Designing a minibinder for a pyridine nucleotide-disulphide oxidoreductase domain

The target is a pyridine nucleotide-disulphide oxidoreductase dimerisation domain-containing protein from Actinomycetota.

Target sequence: MLVSTHYYSDVAYGWALEDTTSFCKLLADRSTRTLVGAHIIGPHASSLIQQLIQGIRYDRTIDEMATGQYYIHPALGEVIENALLGFGAA

Starting binder: PSPEERLAELAREPSNEASLEAAIAIRRYIREGLIRVPEGMEVQAVFKVRGPDGKRLPEPVQVDLTDDADEPVVANGEPLSNYRLLQ

Predicted structure:
């Protein structure tokens, strides 16, 4: 199991909100590199997690989700991008 | 530590081989008054799972843990403990 956790404050939008506690934690299968789960705690978590539901539903790899699409800057969605990229550093 | 920090610690716990158990623990701690969800915060989880019959559910199960101190964690009418992570 791979785990990646990133805070809202790790991206420009979350930093601007002065949010120091909200985060996204992602869980991926090591062999398939597909998501098996996610926790999001913070403002707008229900809106943010929706894209992960889609990626999990259609078996997108964490690599496809991280780099195969465009992320708006600045926006909280970049927390998801950074959490996905974090798997690559493991 | 603030309630936000306690929630964050619970969800980040490295022993999350069983990440479904983390969601159940969060709900239990909220019910026991050990943590609470600050206003404006949401607590959401989603999992790729096998159902009680051992088959993969075609949809991931989503769990809203933001509120509700009185009920066990359920998804799709089943206690969350009846699911297994797909791995």

All structures and binding outcomes here are computer predictions, not measurements.

Problem: Trial 1 makes E13S+S19N+Q44N in the starting binder. What happens?

Solution: The modelled interaction gets weaker, so the starting binder stays. S13 and N19 hydrogen-bond to target K25, and N44, on the binder's first strand, keeps glutamine's partners. But N19 gives up serine's hydrogen bond to target H39, and binder K48 loses its bonds to target T34 and L35.

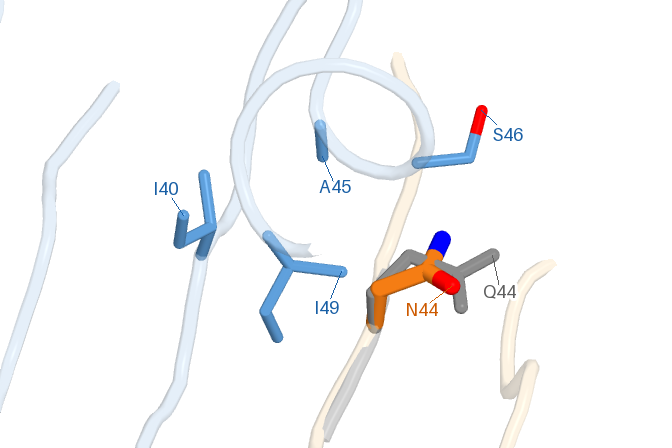
Q44N beside target I40, A45, S46 and I49, with the old side chain gray, the new one orange and the target blue. In every panel, a dashed line is a polar contact in that particular model; a bond that most other predictions lack is treated as absent in the text.

Problem: How does N16L+A45V+F47Y fare in trial 2?

Solution: Predicted affinity increases, making this the best design so far. On the binder's second helix, N16 had no steady partner, whereas leucine nestles against target M1, L27 and V36. On the strand, V45 still touches target H39, while Y47 adds a hydrogen bond to it and packs against target G37. Covering the greasy patch and engaging the histidine could both help.

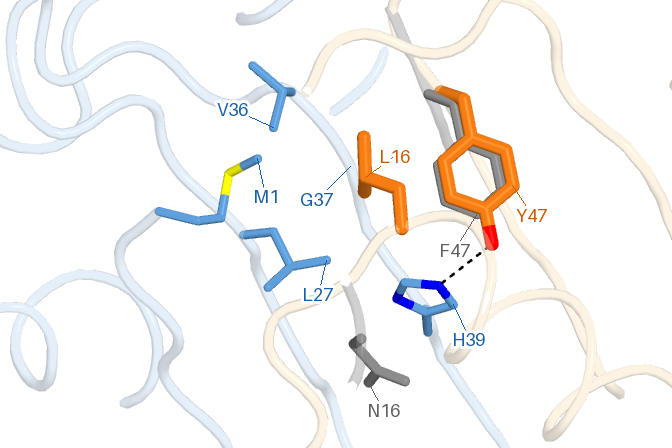
N16L and F47Y near target M1, L27, V36, G37 and H39, with the old binder laid onto the new pose.

Problem: What does trial 3 get from L20S+P38N+P60W?

Solution: It underperforms in silico and is dropped. Binder loop residue 38 trades packing on target P43 for a hydrogen bond to target D19, and S20 loses leucine's faint contact. W60 meets the same target residues as proline, but its neighbours suffer: binder E59 loses its salt bridge to target R57, and binder Q62 leaves target I53.

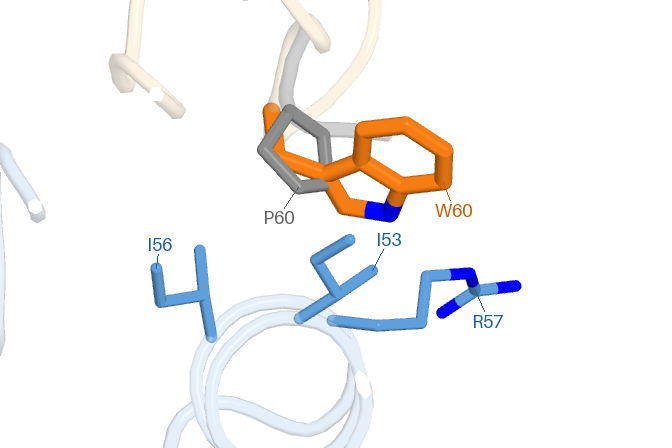
P60W beside target I53, I56 and R57.

Problem: Where does V46A+L86N lead in trial 4?

Solution: The modelled interface deteriorates, and both mutations are discarded. A46 keeps the backbone bond to target A38 and still touches target I49 and I53, though with less side chain to bury. Near the binder's tail, N86 only grazes target V36, where leucine packed. Both changes plausibly thin the hydrophobic contact.

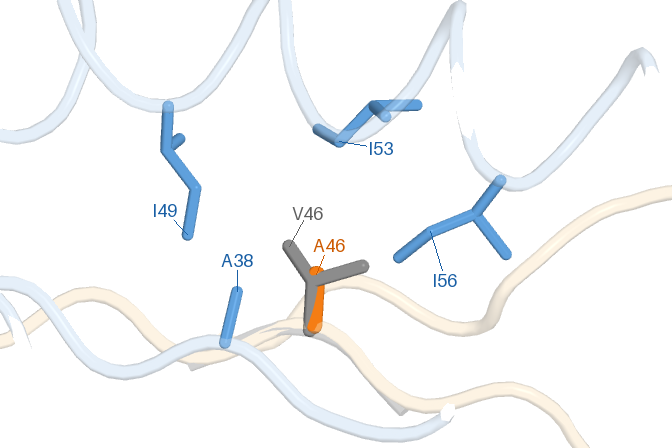
V46A among target A38, I49, I53 and I56.

Problem: Trial 5 brings A11G+I35L+E42D. How does the model respond?

Solution: Predicted affinity decreases sharply, so none is kept. At the start of the binder's strand, D42 preserves glutamate's bonds to target G42 and S46, and loop position 35 had little contact to lose. G11 drops a backbone bond to target T5, while binder L10 leaves target F23 and I41. Glycine may loosen the first helix.

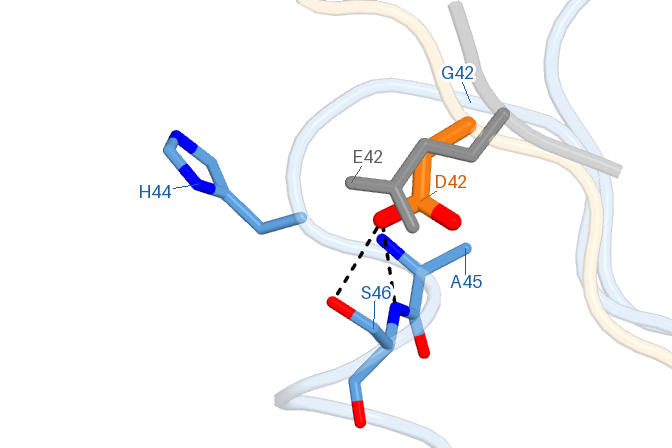
E42D beside target G42, H44, A45 and S46.

Problem: What follows from Q44T+V46M in trial 6?

Solution: The binder is less likely to bind, by the model, and the pair is set aside. T44 keeps its backbone bond to target I40 but leaves target S46. M46 reaches further, adding target A38, L52 and I56, yet binder K48 loses target I56 and its salt bridge to target D59. The longer side chain may crowd its neighbour.

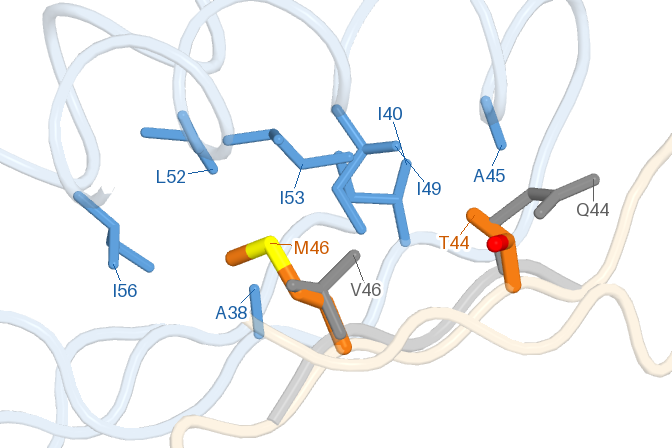
V46M and Q44T near target A38, I40, I49, L52, I53 and I56.

Problem: How does trial 7 turn out with L10V+E59I?

Solution: The modelled interaction weakens, leaving the trial 2 design in place. In the binder's first helix, V10 keeps the backbone bond to target K25 but no longer reaches target F23, H39 or I41. Loop residue I59 still touches target R57, but without a charge it cannot form the salt bridge. Either loss could be responsible.

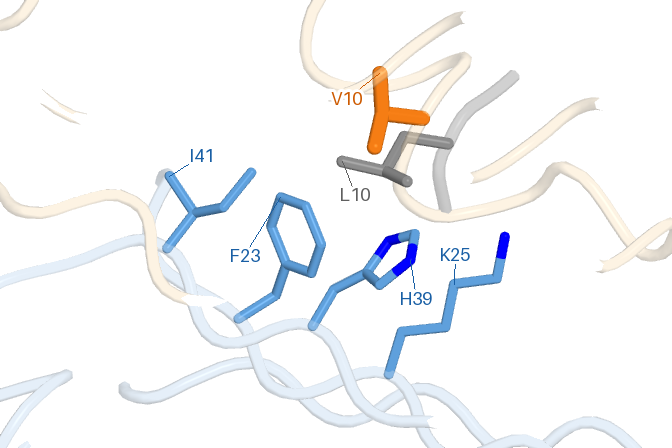
L10V beside target F23, K25, H39 and I41.

Problem: What does P58I do on its own in trial 8?

Solution: Predicted affinity decreases, so proline stays. Both residues rest against target R57, and the binder even gains contacts elsewhere, so the contacts don't explain the result. Proline's rigid ring may help hold this binder loop in shape.

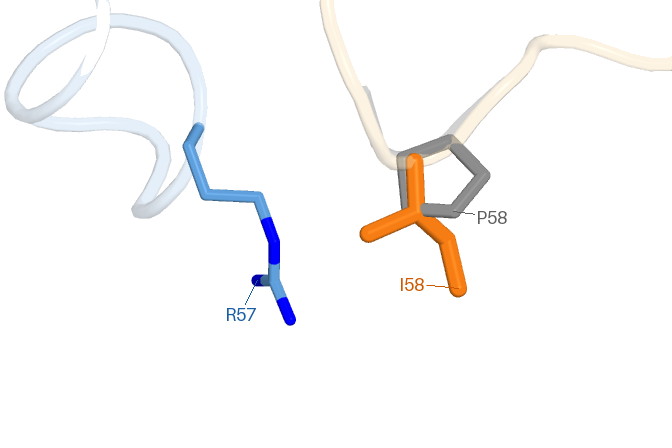
P58I next to target R57.

Problem: Trial 9 introduces A11D+E13W. What is the effect?

Solution: The modelled interface deteriorates, and the pair is dropped. D11 gains a salt bridge and a backbone bond to target K25, but loses the bond to target T5, and binder L10 loses its own bond to that lysine. W13 makes only the backbone bond that glutamate made. The new charge pair may merely displace existing interactions.

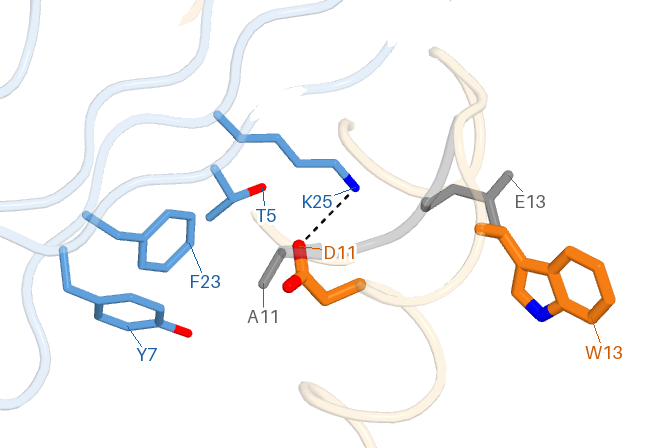
A11D and E13W near target T5, Y7, F23 and K25.

Problem: What comes of L7F+L10I in trial 10?

Solution: This variant underperforms in silico and goes no further. In the binder's first helix, F7 gains target I41, and I10 retains all of leucine's partners, while binder S19 slips off target H39. The contacts offer little explanation, though isoleucine, branched close to the backbone, generally suits helices less well than leucine.

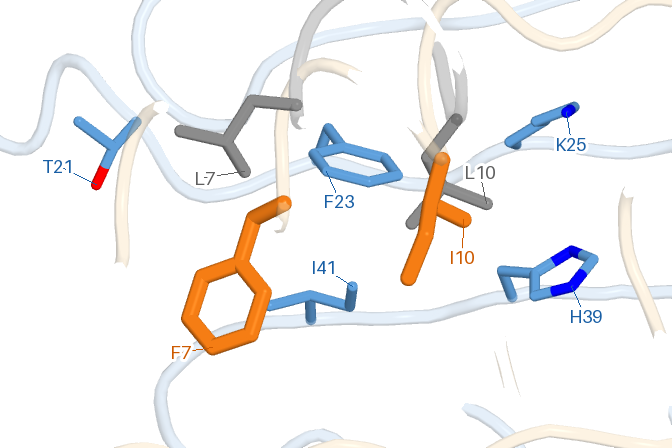
L10I and L7F near target T21, F23, K25, H39 and I41.

Problem: How does the complex take E42K+K48Y in trial 11?

Solution: The binder is far less likely to bind, by the model, which cannot place it reliably. Neither mutation is kept. They hit both ends of the binder's strand, where E42 bonded to target G42 and S46, and K48 to target V36 and D59. Lysine cannot accept hydrogen bonds as glutamate does, and tyrosine lacks the charge for a salt bridge, so both anchors may be compromised.

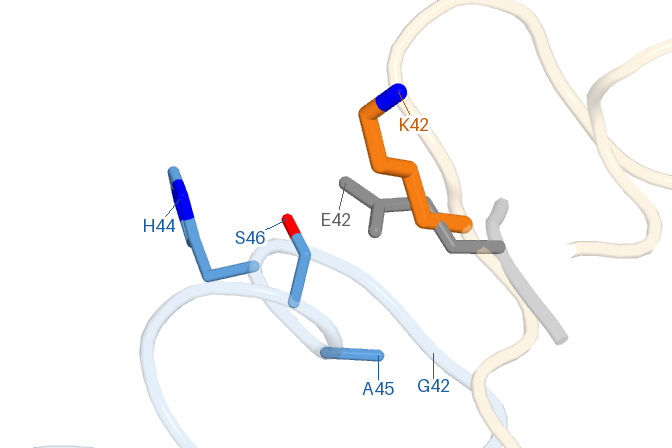
E42K with target G42, H44, A45 and S46.

Problem: What does L16F+G40R+P60M deliver in trial 12?

Solution: The modelled interaction gets much weaker, and all three are discarded. F16 loses target L27 and V36 and only brushes target M1, suggesting the ring fits this patch poorly. In the binder's loops, R40 remains marginal and M60 keeps proline's partners. Binder L10 also loses target F23 and I41.

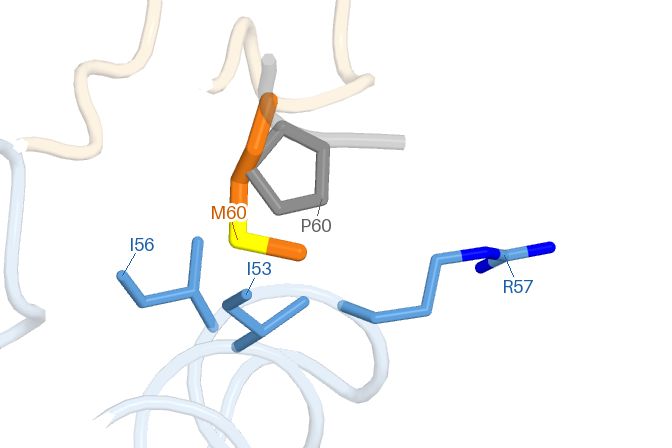
P60M beside target I53, I56 and R57.

Problem: Trial 13 changes only R27A. What results?

Solution: Predicted affinity increases, and this becomes the best design so far. Neither arginine nor alanine at this spot in the binder's second helix has a steady target partner, although binder L7 now packs against target F23. The benefit is presumably indirect, perhaps through how the helices settle.

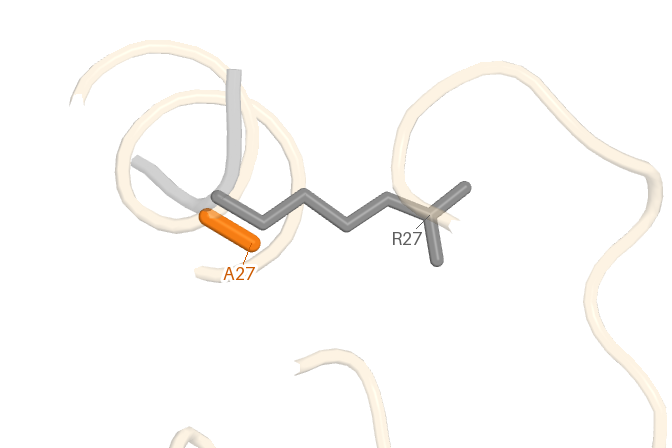
R27A, with no target residue close enough to draw.

Problem: What happens with E13A+I24Q in trial 14?

Solution: It outperforms the trial 13 design in silico and becomes the best design so far. Loop residue A13 keeps the backbone bond to target K25, which needs no particular side chain, and position 24 in the second helix stays off the target. With no contact gained and some packing lost, the interface gives no clear reason.

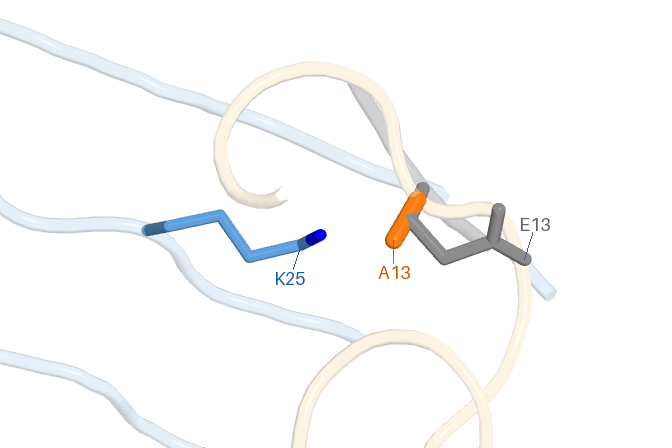
E13A next to target K25.

Problem: How does L20N alone perform in trial 15?

Solution: Predicted affinity falls steeply, so leucine stays. Both residues merely graze target H39, and the only loss is binder Y47's packing on target G37. Leucine may brace the binder's second helix against its strand, a role that would suit neither asparagine nor the serine of trial 3.

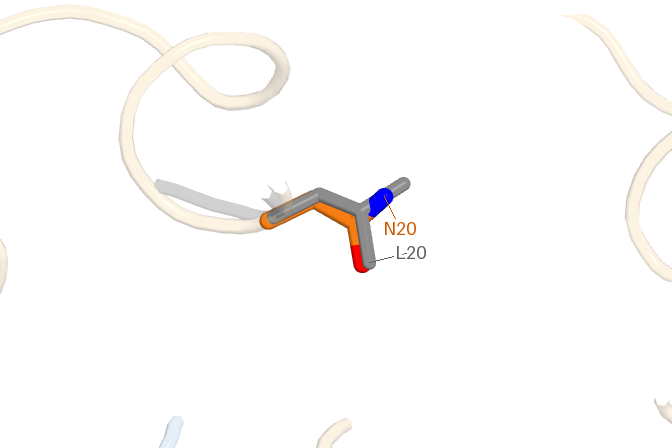
L20N, with no target residue within drawing range.

Problem: What does trial 16 show for L16I+V46I?

Solution: The modelled interface deteriorates, and neither mutation is adopted. I16 keeps leucine's partners, and I46 adds target A38, L52 and I56. As with methionine at 46, however, binder K48 loses its salt bridge to target D59, again hinting that extra bulk disturbs this end of the strand.

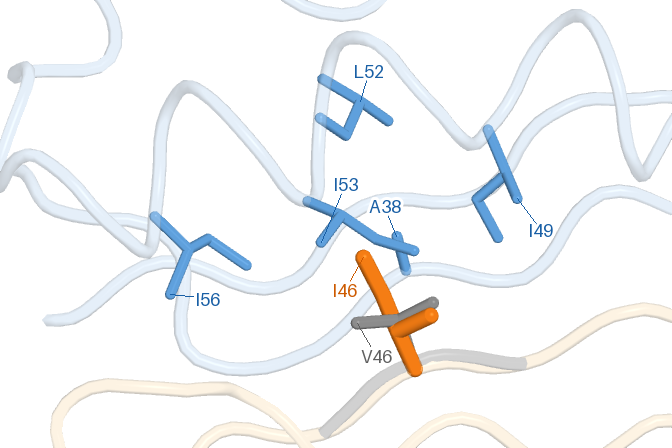
V46I among target A38, I49, L52, I53 and I56.

Problem: Trial 17 pairs L10M+Y47N. How does it do?

Solution: The modelled interaction gets much weaker, and the pair is dropped. M10 holds target F23 and H39 but loses target I41. N47 still hydrogen-bonds to target H39, but the ring's packing against it and target G37 is gone. The hydrogen bond may be worth little without that cover.

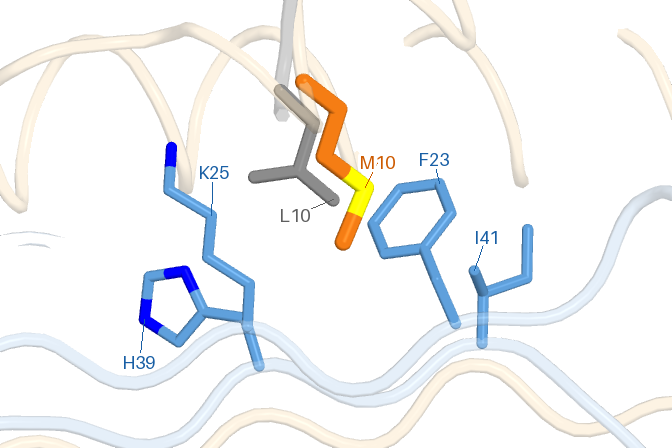
L10M beside target F23, K25, H39 and I41.

Problem: What is the result of L16R+Y47W in trial 18?

Solution: It underperforms badly in silico and is set aside. R16 bonds to the backbone of target V36, but loses target M1 and brings a charge to a greasy patch. W47 keeps hold of target H39 but leaves target G37. Either could spoil the fit.

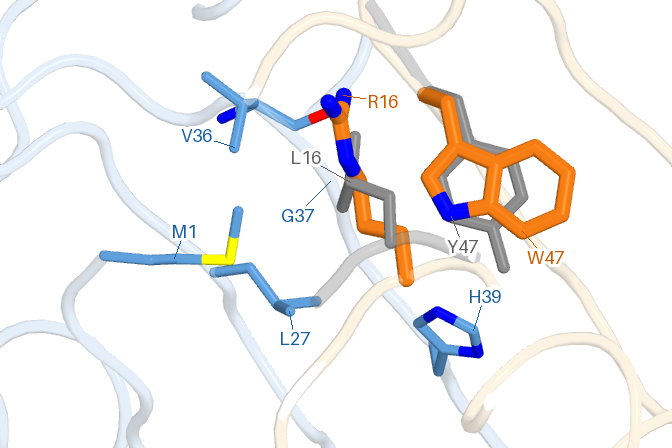
L16R and Y47W near target M1, L27, V36, G37 and H39.

Problem: What does R12W do in trial 19?

Solution: Predicted affinity decreases, so arginine stays. At the end of the binder's first helix, both residues only skim target K25, so the large ring finds nothing new to bury against. Small contact shifts elsewhere leave the cause uncertain.

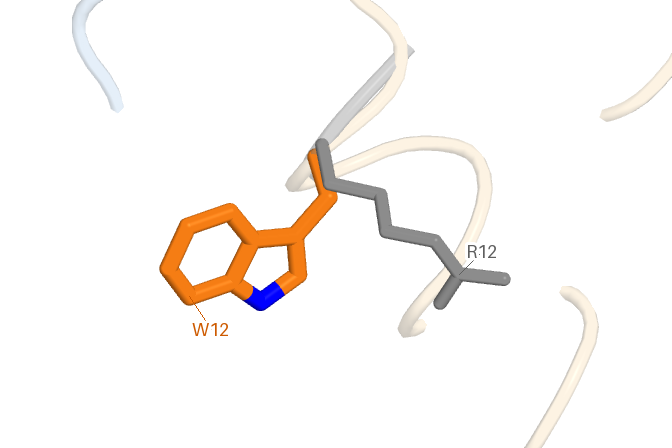
R12W, with no target residue near enough to show.

The best design overall comes from trial 14. It carries E13A+N16L+I24Q+R27A+A45V+F47Y and is far more likely to bind than the starting binder, by the model.

Final binder: PSPEERLAELARAPSLEASLEAAQAIARYIREGLIRVPEGMEVQVVYKVRGPDGKRLPEPVQVDLTDDADEPVVANGEPLSNYRLLQ

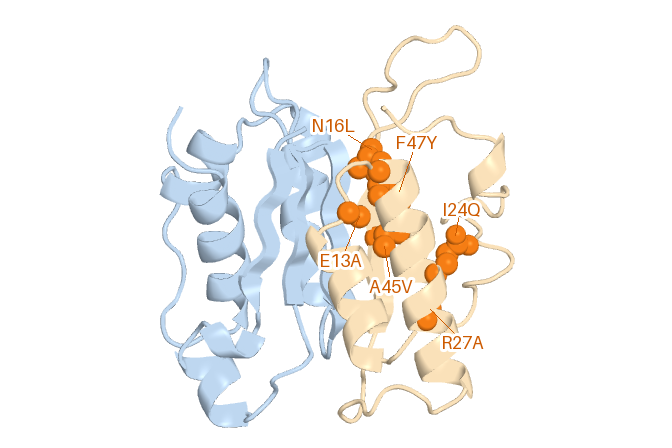
The final complex, with the target pale blue, the binder pale orange and the changed side chains as orange spheres.

The predictions favor a binder that pairs with the target's strand, using backbone bonds from binder positions 42, 44, 46 and 48 to target G42, I40, A38 and V36. They favor glutamate at 42 for target S46, glutamine at 44 against the target's helix, a compact valine at 46 for target I49 and I53, tyrosine at 47 for target G37 and H39, and lysine at 48 for target D59.

Around that strand, the model prefers binder leucines at 10, against target F23, H39 and I41, and at 16, against target M1, L27 and V36. Binder E59 supplies a negative charge for target R57, between prolines worth keeping. Many of these preferences rest on combined mutations, so individual contributions remain uncertain.

The predictions discourage ringed or charged side chains at binder position 16, resizing 46, removing the charged anchors, and adding bulk at 12. Positions with little or no target contact matter too: the model favors alanine at 27 and strongly prefers leucine to asparagine at 20.